# Mutating a minibinder against a DUF1573 protein

The target was a DUF1573 domain-containing protein from a Saprospiraceae bacterium.

Target sequence: MKNLRSLYLFRLLGLVLIAGTFSTGCISAQQTTSGNPASGDVLQFEYTHVSFGPVVKGQTRDTVYHFTNISNEPVQIDLVSACDCTTYTYPEEPIPPGGKGTLAVTFDSSSKEENETLTVDIILKNVNPATGYAYVYQVSYDFDLKLK

Starting minibinder: SEEEMEEKLEIYKEMIEMYEEDVKEQEKKLEEKIKKASEKKKVRLETLFLKLKEALEKFKEDYENARENGLKPIRNSEPNYELIFNIFESRVQ

Folding the sequences together gives this model.
Amino acid sequence: MKNLRSLYLFRLLGLVLIAGTFSTGCISAQQTTSGNPASGDVLQFEYTHVSFGPVVKGQTRDTVYHFTNISNEPVQIDLVSACDCTTYTYPEEPIPPGGKGTLAVTFDSSSKEENETLTVDIILKNVNPATGYAYVYQVSYDFDLKLK
Amino acid sequence: SEEEMEEKLEIYKEMIEMYEEDVKEQEKKLEEKIKKASEKKKVRLETLFLKLKEALEKFKEDYENARENGLKPIRNSEPNYELIFNIFESRVQ
């Protein structure tokens, strides 16, 4: 934990960044699509969390997150960020209104030593007019690491 | 009130000073990470770091203008900085 950074967050009442509630929950990957597409959302994911279950160290797992452009404008992904253990592919071209896209993810467990939940962050070129900043979405996955 | 505004601005000033040090530390971690990175990963990390610097500059700008423009802009730019910082920090360490 970073000492002073945590203290500042307390002093500001912790404007909750979002983290997005990716609280995962349960298992069902269901997930939550946010209960209402907030006014101004542009992507809607069918689910945002995947549980891979048991993974023997050294194995890989693949999954796909599915989303739809629910806005009236084209949506384009600017950058996707993930740990070194995660590789991904996504559509680089704009997705038209009503169009669908996928984020395909491969997890490589070779470097892992314990169970984790890992995230993939998706930053759009599109700017949210309510905040003035790019839309950011987060998906995630977890696994139960088996050392042998 | 004006006293409440000034008290909040002092807190934001302290945050900015800390965030500037945080970004310098992250730049050092970036430099170490990209030494071993493929060219594609280097570009991605450098692009994300540029977004982090831009987010900090916007927060500072909203702080400098808060007496004229009020605190609403900074209520958006400060959390945006923290979001981008958390994403970046997780990728370099």

All structures and binding outcomes here were computed, not measured.

Trial 1. K41L, S77A and R91E changed binder helices 2 and 3. Lys41 had formed a salt bridge with target Asp84, Ser77 had touched target Tyr133, and Arg91 had bonded to target Ser81, Thr119 and Asp121. Predicted binding was much weaker. Ala77 kept its contact, but Leu41 had no partner and Glu91 held only Ser81. Losing the salt bridges probably hurt.

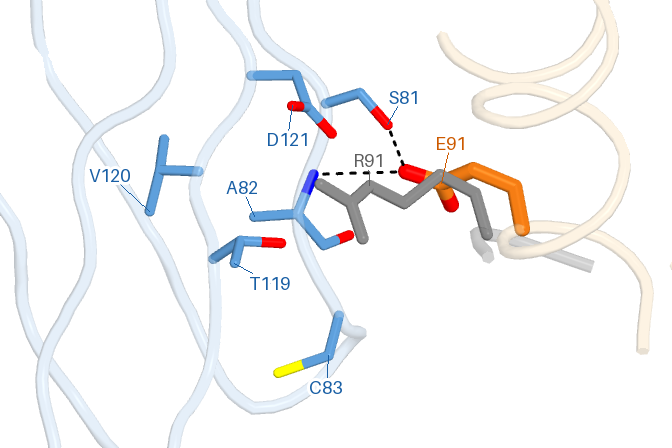
R91E near target Ser81, Thr119 and Asp121, with the old side chain gray, the new one orange and target residues blue. In every panel, a dashed line is a polar contact in that particular model; some don't hold up in repeat predictions, and the text doesn't count them.

Trial 2. K41F, R44T and K58N all lay in helix 2, where the old residues had met target Asp84, Leu79 and Tyr88, and Tyr133, respectively. The variant was expected to be a stronger binder and became the parent sequence. Phe41 rested against target Cys83 and Asp84, Thr44 kept Leu79, and Asn58 kept Tyr133. In the shifted pose, binder Ser38 and Lys40 gained hydrogen bonds to Asp84 and Tyr88, perhaps outweighing the lost salt bridges to Asp84.

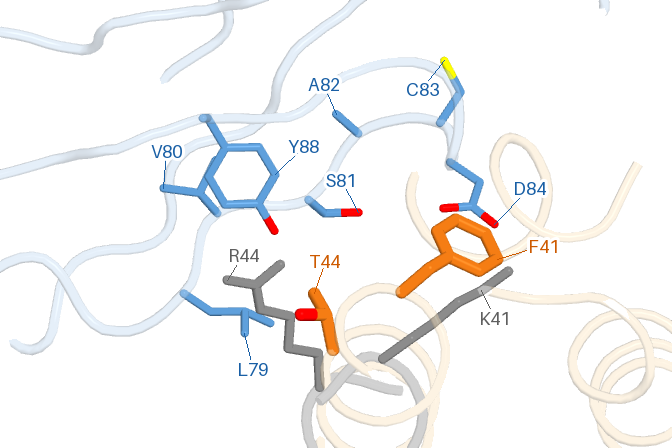
R44T and K41F beside target Leu79, Cys83, Asp84 and Tyr88.

Trial 3. I11L and M18I in helix 1 accompanied N86D in helix 3. Ile11 had touched target Leu12, Met18 had touched target Leu4 and Arg5, and Asn86 had been free. The variant scored below the parent sequence. None of the new residues held the target, suggesting that lost helix 1 packing mattered.

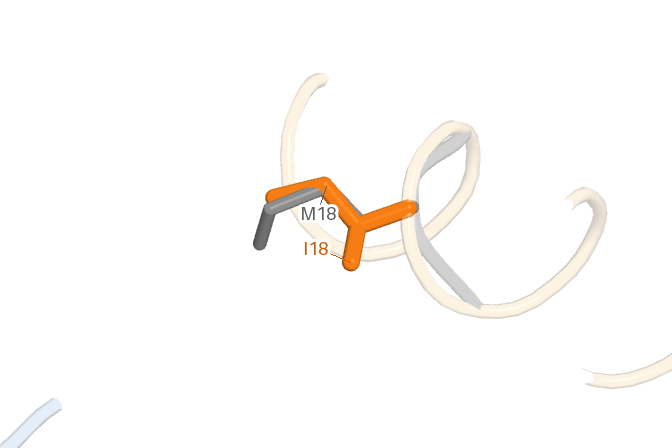
M18I, with the old binder laid onto the new pose and no target residue close enough to draw.

Trial 4. E14R replaced an unengaged helix 1 residue, while E78D and L83A shortened helix 3 residues that had contacted target Leu13, and Ile27 and Val136, respectively. The predicted effect was strongly negative. All three new residues lacked stable contacts, and binder Asn76 and Ser77 left target Tyr133. The shorter side chains may have loosened helix 3.

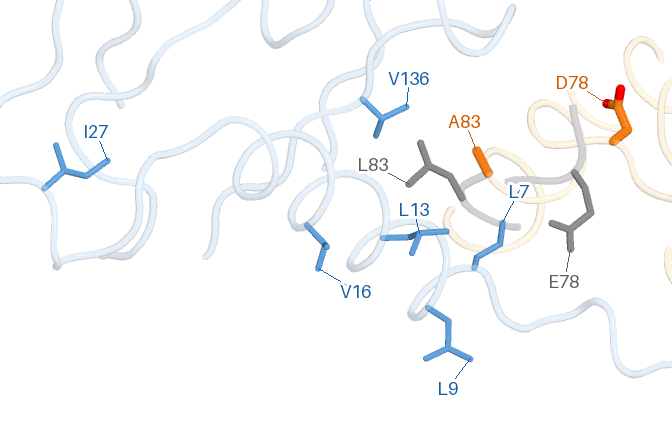
L83A and E78D near target Leu13, Ile27 and Val136.

Trial 5. E14W and E82Y replaced unengaged glutamates in helices 1 and 3, and A37G altered a loop residue that had grazed target Asp84. Predicted binding was about the same, and the parent sequence stayed. Trp14 remained free and Gly37 still brushed Asp84. Tyr82 reached target Arg11 and Leu15, but the added contacts brought no evident net gain.

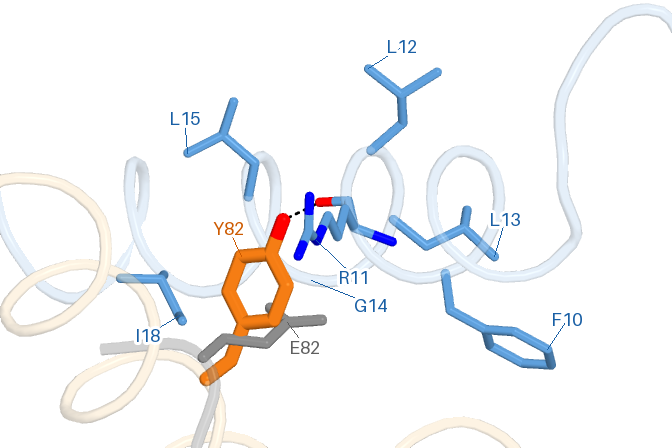
E82Y beside target Arg11 and Leu15.

Trial 6. I11L, L48R and N80D changed one residue per helix, previously against target Leu12, Leu79 and Tyr133, respectively. The variant was far inferior by the score. No reliable pose emerged, so contacts could not explain this, although a charged arginine plausibly suited the nonpolar Leu79 poorly.

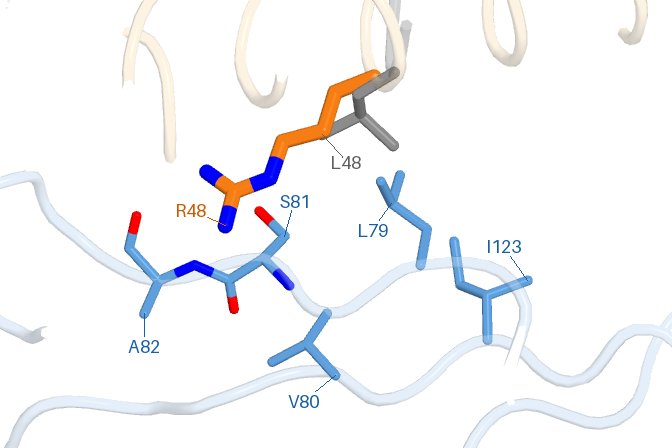
L48R near target Leu79 and Ile123, with the variant laid onto the earlier pose.

Trial 7. S38R replaced the loop serine that had hydrogen-bonded to target Asp84. In helix 3, N80V and I84A changed residues that had touched target Tyr133 and, faintly, Ile123. A much weaker binder was predicted. Its placement was uncertain, but arginine may have been too bulky for the serine's close approach.

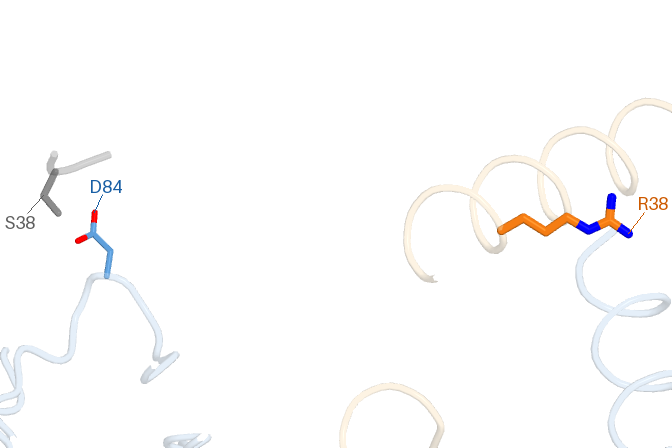
S38R near target Asp84, with the variant laid onto the earlier pose.

Trial 8. E78D, I84V and F85W altered helix 3, where the old residues had met target Leu13, Ile123 (faintly) and Arg5. The variant scored far below the parent sequence. Asp78 and Val84 lost touch, while Trp85 and binder Asp22 switched from target Arg5 to Arg11. The larger ring may have favored this rearrangement.

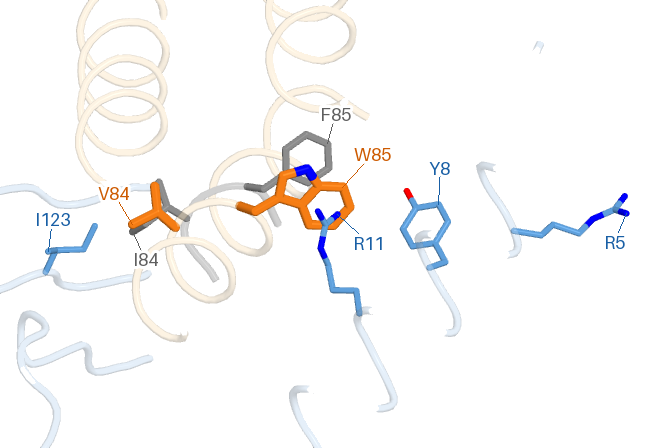
F85W and I84V near target Arg5, Arg11 and Ile123.

Trial 9. F41T and N58K in helix 2 came with R91Y in helix 3. Phe41 had covered target Cys83 and Asp84, Asn58 had touched target Tyr133, and Arg91 had engaged target Ser81, Ala82, Thr119 and Asp121. Predicted binding was weaker. Thr41 hydrogen-bonded to Asp84 but lost Cys83, and Lys58 kept Tyr133. Tyr91 retained arginine's partners, but its hydrogen bond to Asp121 may have been a poor substitute for a salt bridge.

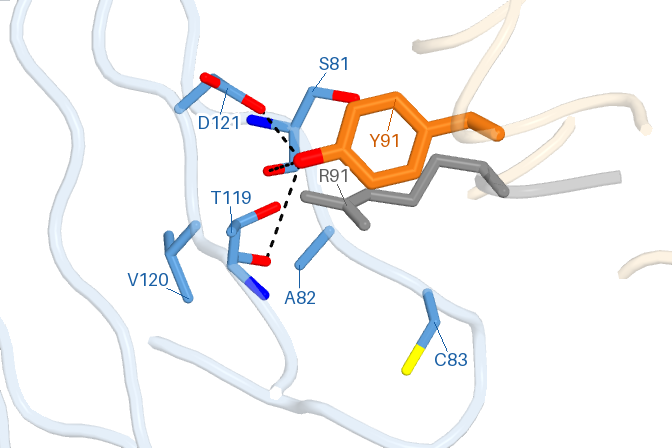
R91Y among target Ser81, Ala82, Thr119 and Asp121.

Trial 10. E7D and E21L changed unengaged helix 1 positions, and N76W replaced a helix 3 residue lying against target Thr131 and Tyr133. The predicted effect was sharply negative. None of the new side chains made a lasting contact. Tryptophan may have been too large for the asparagine's place.

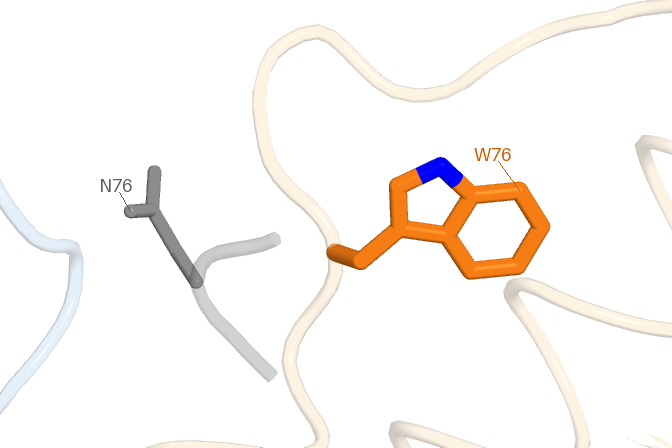
N76W, with the old binder laid onto the new pose and no target residue close enough to draw.

Trial 11. A37V altered the loop residue skimming target Asp84. In helix 3, S77A changed a contact with target Tyr133, and R91K replaced the arginine bonded to target Ser81, Thr119 and Asp121. The variant was expected to be a far weaker binder. Val37 and Ala77 kept their contacts. Lys91 preserved the salt bridge but lost the hydrogen bonds to Ser81 and the target backbone, suggesting that charge alone was insufficient.

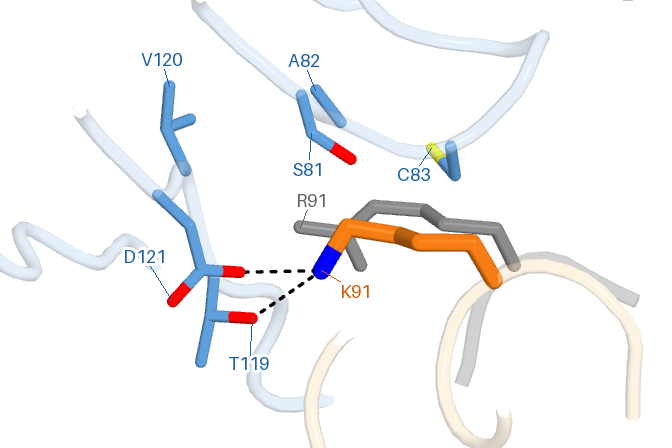
R91K near target Ser81, Thr119 and Asp121.

Trial 12. I11P and M15E changed helix 1, where Ile11 had met target Leu12 and Met15 had grazed target Leu9 and Leu13. T44V altered a helix 2 contact with target Leu79. The variant scored well below the parent sequence and had no dependable pose. Proline may have disrupted the helix, and glutamate was probably ill-suited to a leucine-rich surface.

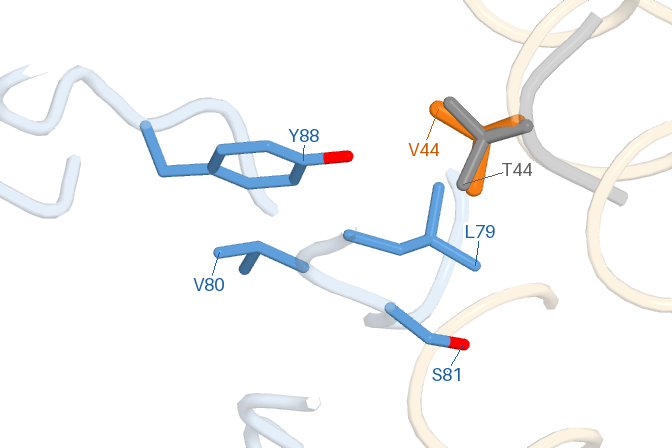
T44V near target Leu79, with the variant laid onto the earlier pose.

Trial 13. D22N neutralized the helix 1 partner of target Arg5. S77K and L83A changed helix 3 residues that had met target Tyr133, and Ile27 and Val136, respectively. Predicted binding was far weaker. All three positions disengaged, as did binder Asn76. As in trial 4, alanine was probably too short to reach Val136.

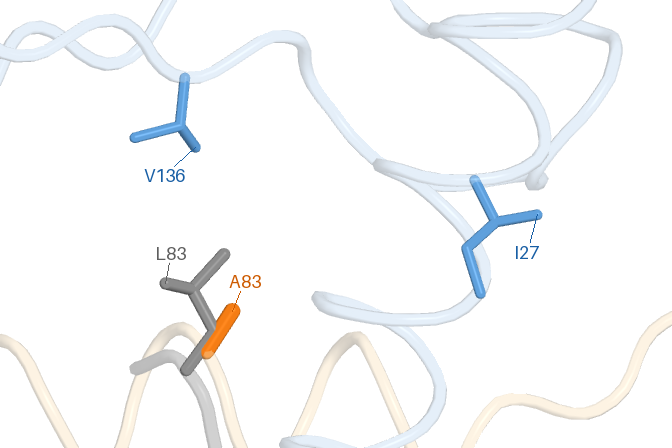
L83A near target Ile27 and Val136.

Trial 14. Y12R, K51D and E78R changed one position per helix. Tyr12 had been free, Lys51 had paired with target Asp78 and touched Leu79, and Glu78 had contacted target Leu13. By the score, the variant was greatly inferior. No trustworthy pose was found, though repulsion between Asp51 and target Asp78 was a plausible cause.

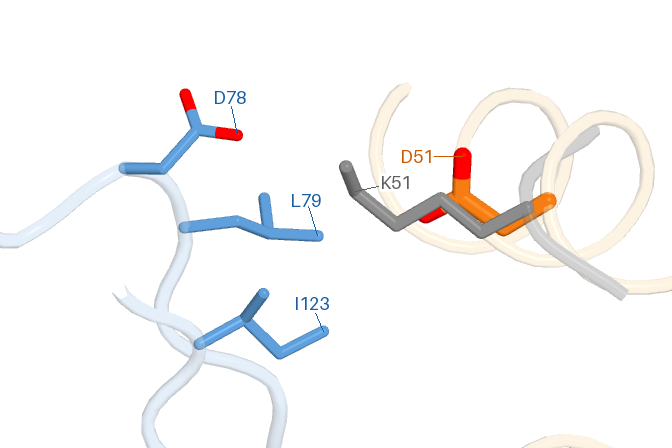
K51D near target Asp78 and Leu79.

Trial 15. D22E lengthened the helix 1 partner of target Arg5. In helix 2, E39P replaced a free residue and N58K altered a contact with target Tyr133. The predicted effect was heavily negative. Glu22 merely brushed target Tyr8, while Pro39 and Lys58 held nothing. Lys58 had reached Tyr133 in trial 9, so its loss here probably reflected the shifted pose.

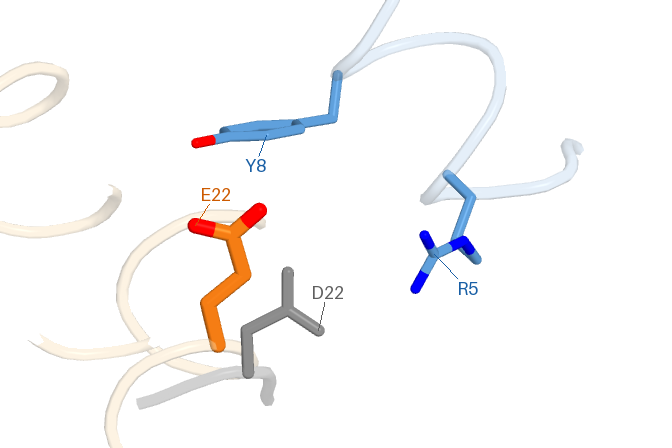
D22E near target Arg5 and Tyr8.

Trial 16. A37G changed the loop residue near target Asp84, K40I replaced the helix 2 lysine bonded to the backbone of target Tyr88, and R91N shortened the helix 3 arginine. The variant scored far below the parent sequence. Gly37 and Ile40 made no stable contact, and Asn91 kept target Ser81 and Ala82 but lost Thr119 and Asp121. The missing polar bonds were the likely cost.

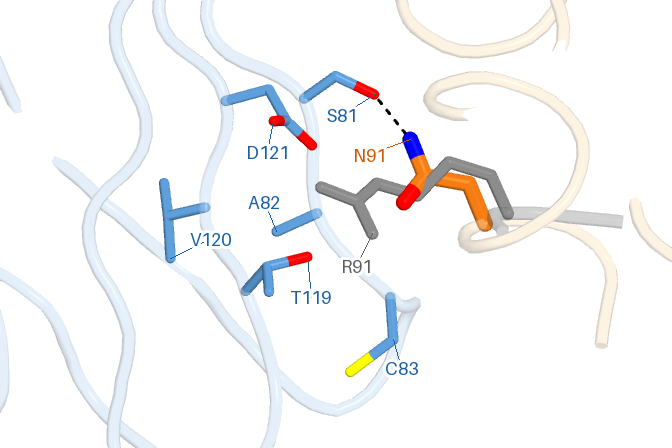
R91N near target Ser81, Ala82, Thr119 and Asp121.

Trial 17. I11L and M15L in helix 1 came with P79I in helix 3. Ile11 had touched target Leu12, Met15 had grazed target Leu9 and Leu13, and Pro79 had been free. Predicted binding was stronger, and this became the parent sequence. Leu15 nestled against target Tyr8 and Leu12, while Leu11 and Ile79 had no steady partner, and binder Asp22 lost its salt bridge. Better nonpolar packing or a steadier helix 3 without proline may have helped.

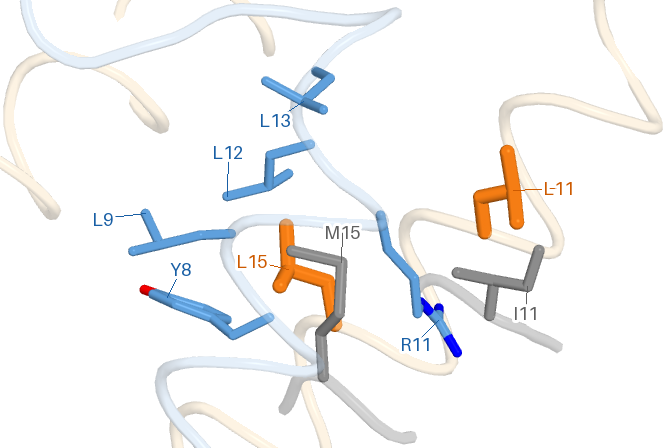
M15L and I11L near target Tyr8, Leu9, Leu12 and Leu13.

The best design combined the mutations of trials 2 and 17. It had a confidently modelled interface and was expected to be a much stronger binder than the start.

Final minibinder: SEEEMEEKLELYKELIEMYEEDVKEQEKKLEEKIKKASEKFKVTLETLFLKLKEALENFKEDYENARENGLKPIRNSEINYELIFNIFESRVQ

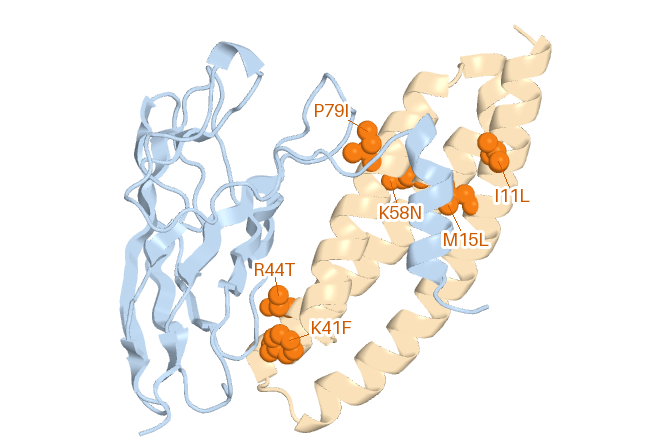
The final complex, with the target pale blue, the binder pale orange and the changed side chains as orange spheres.

Because mutations came in groups, individual preferences remained inferences. The predictions favored arginine at binder position 91, offering both charge for target Asp121 and hydrogen bonds to Ser81 and Thr119. They also favored binder Ser38 and an aromatic Phe41 around target Asp84, Lys40 at the target Tyr88 backbone, and a positive Lys51 opposite target Asp78.

Elsewhere they favored close packing: binder Leu15 and Met18 on target Tyr8, Thr44, Thr47 and Leu48 on target Leu79, and Leu83 on target Val136. Compact polar residues at binder positions 58, 76, 77 and 80 surrounded target Tyr133. The predictions argued against replacing Arg91, shortening Leu83, adding bulk at positions 38, 76 or 77, reversing the charge at 51, placing charges at 15 or 48, and introducing prolines into helices.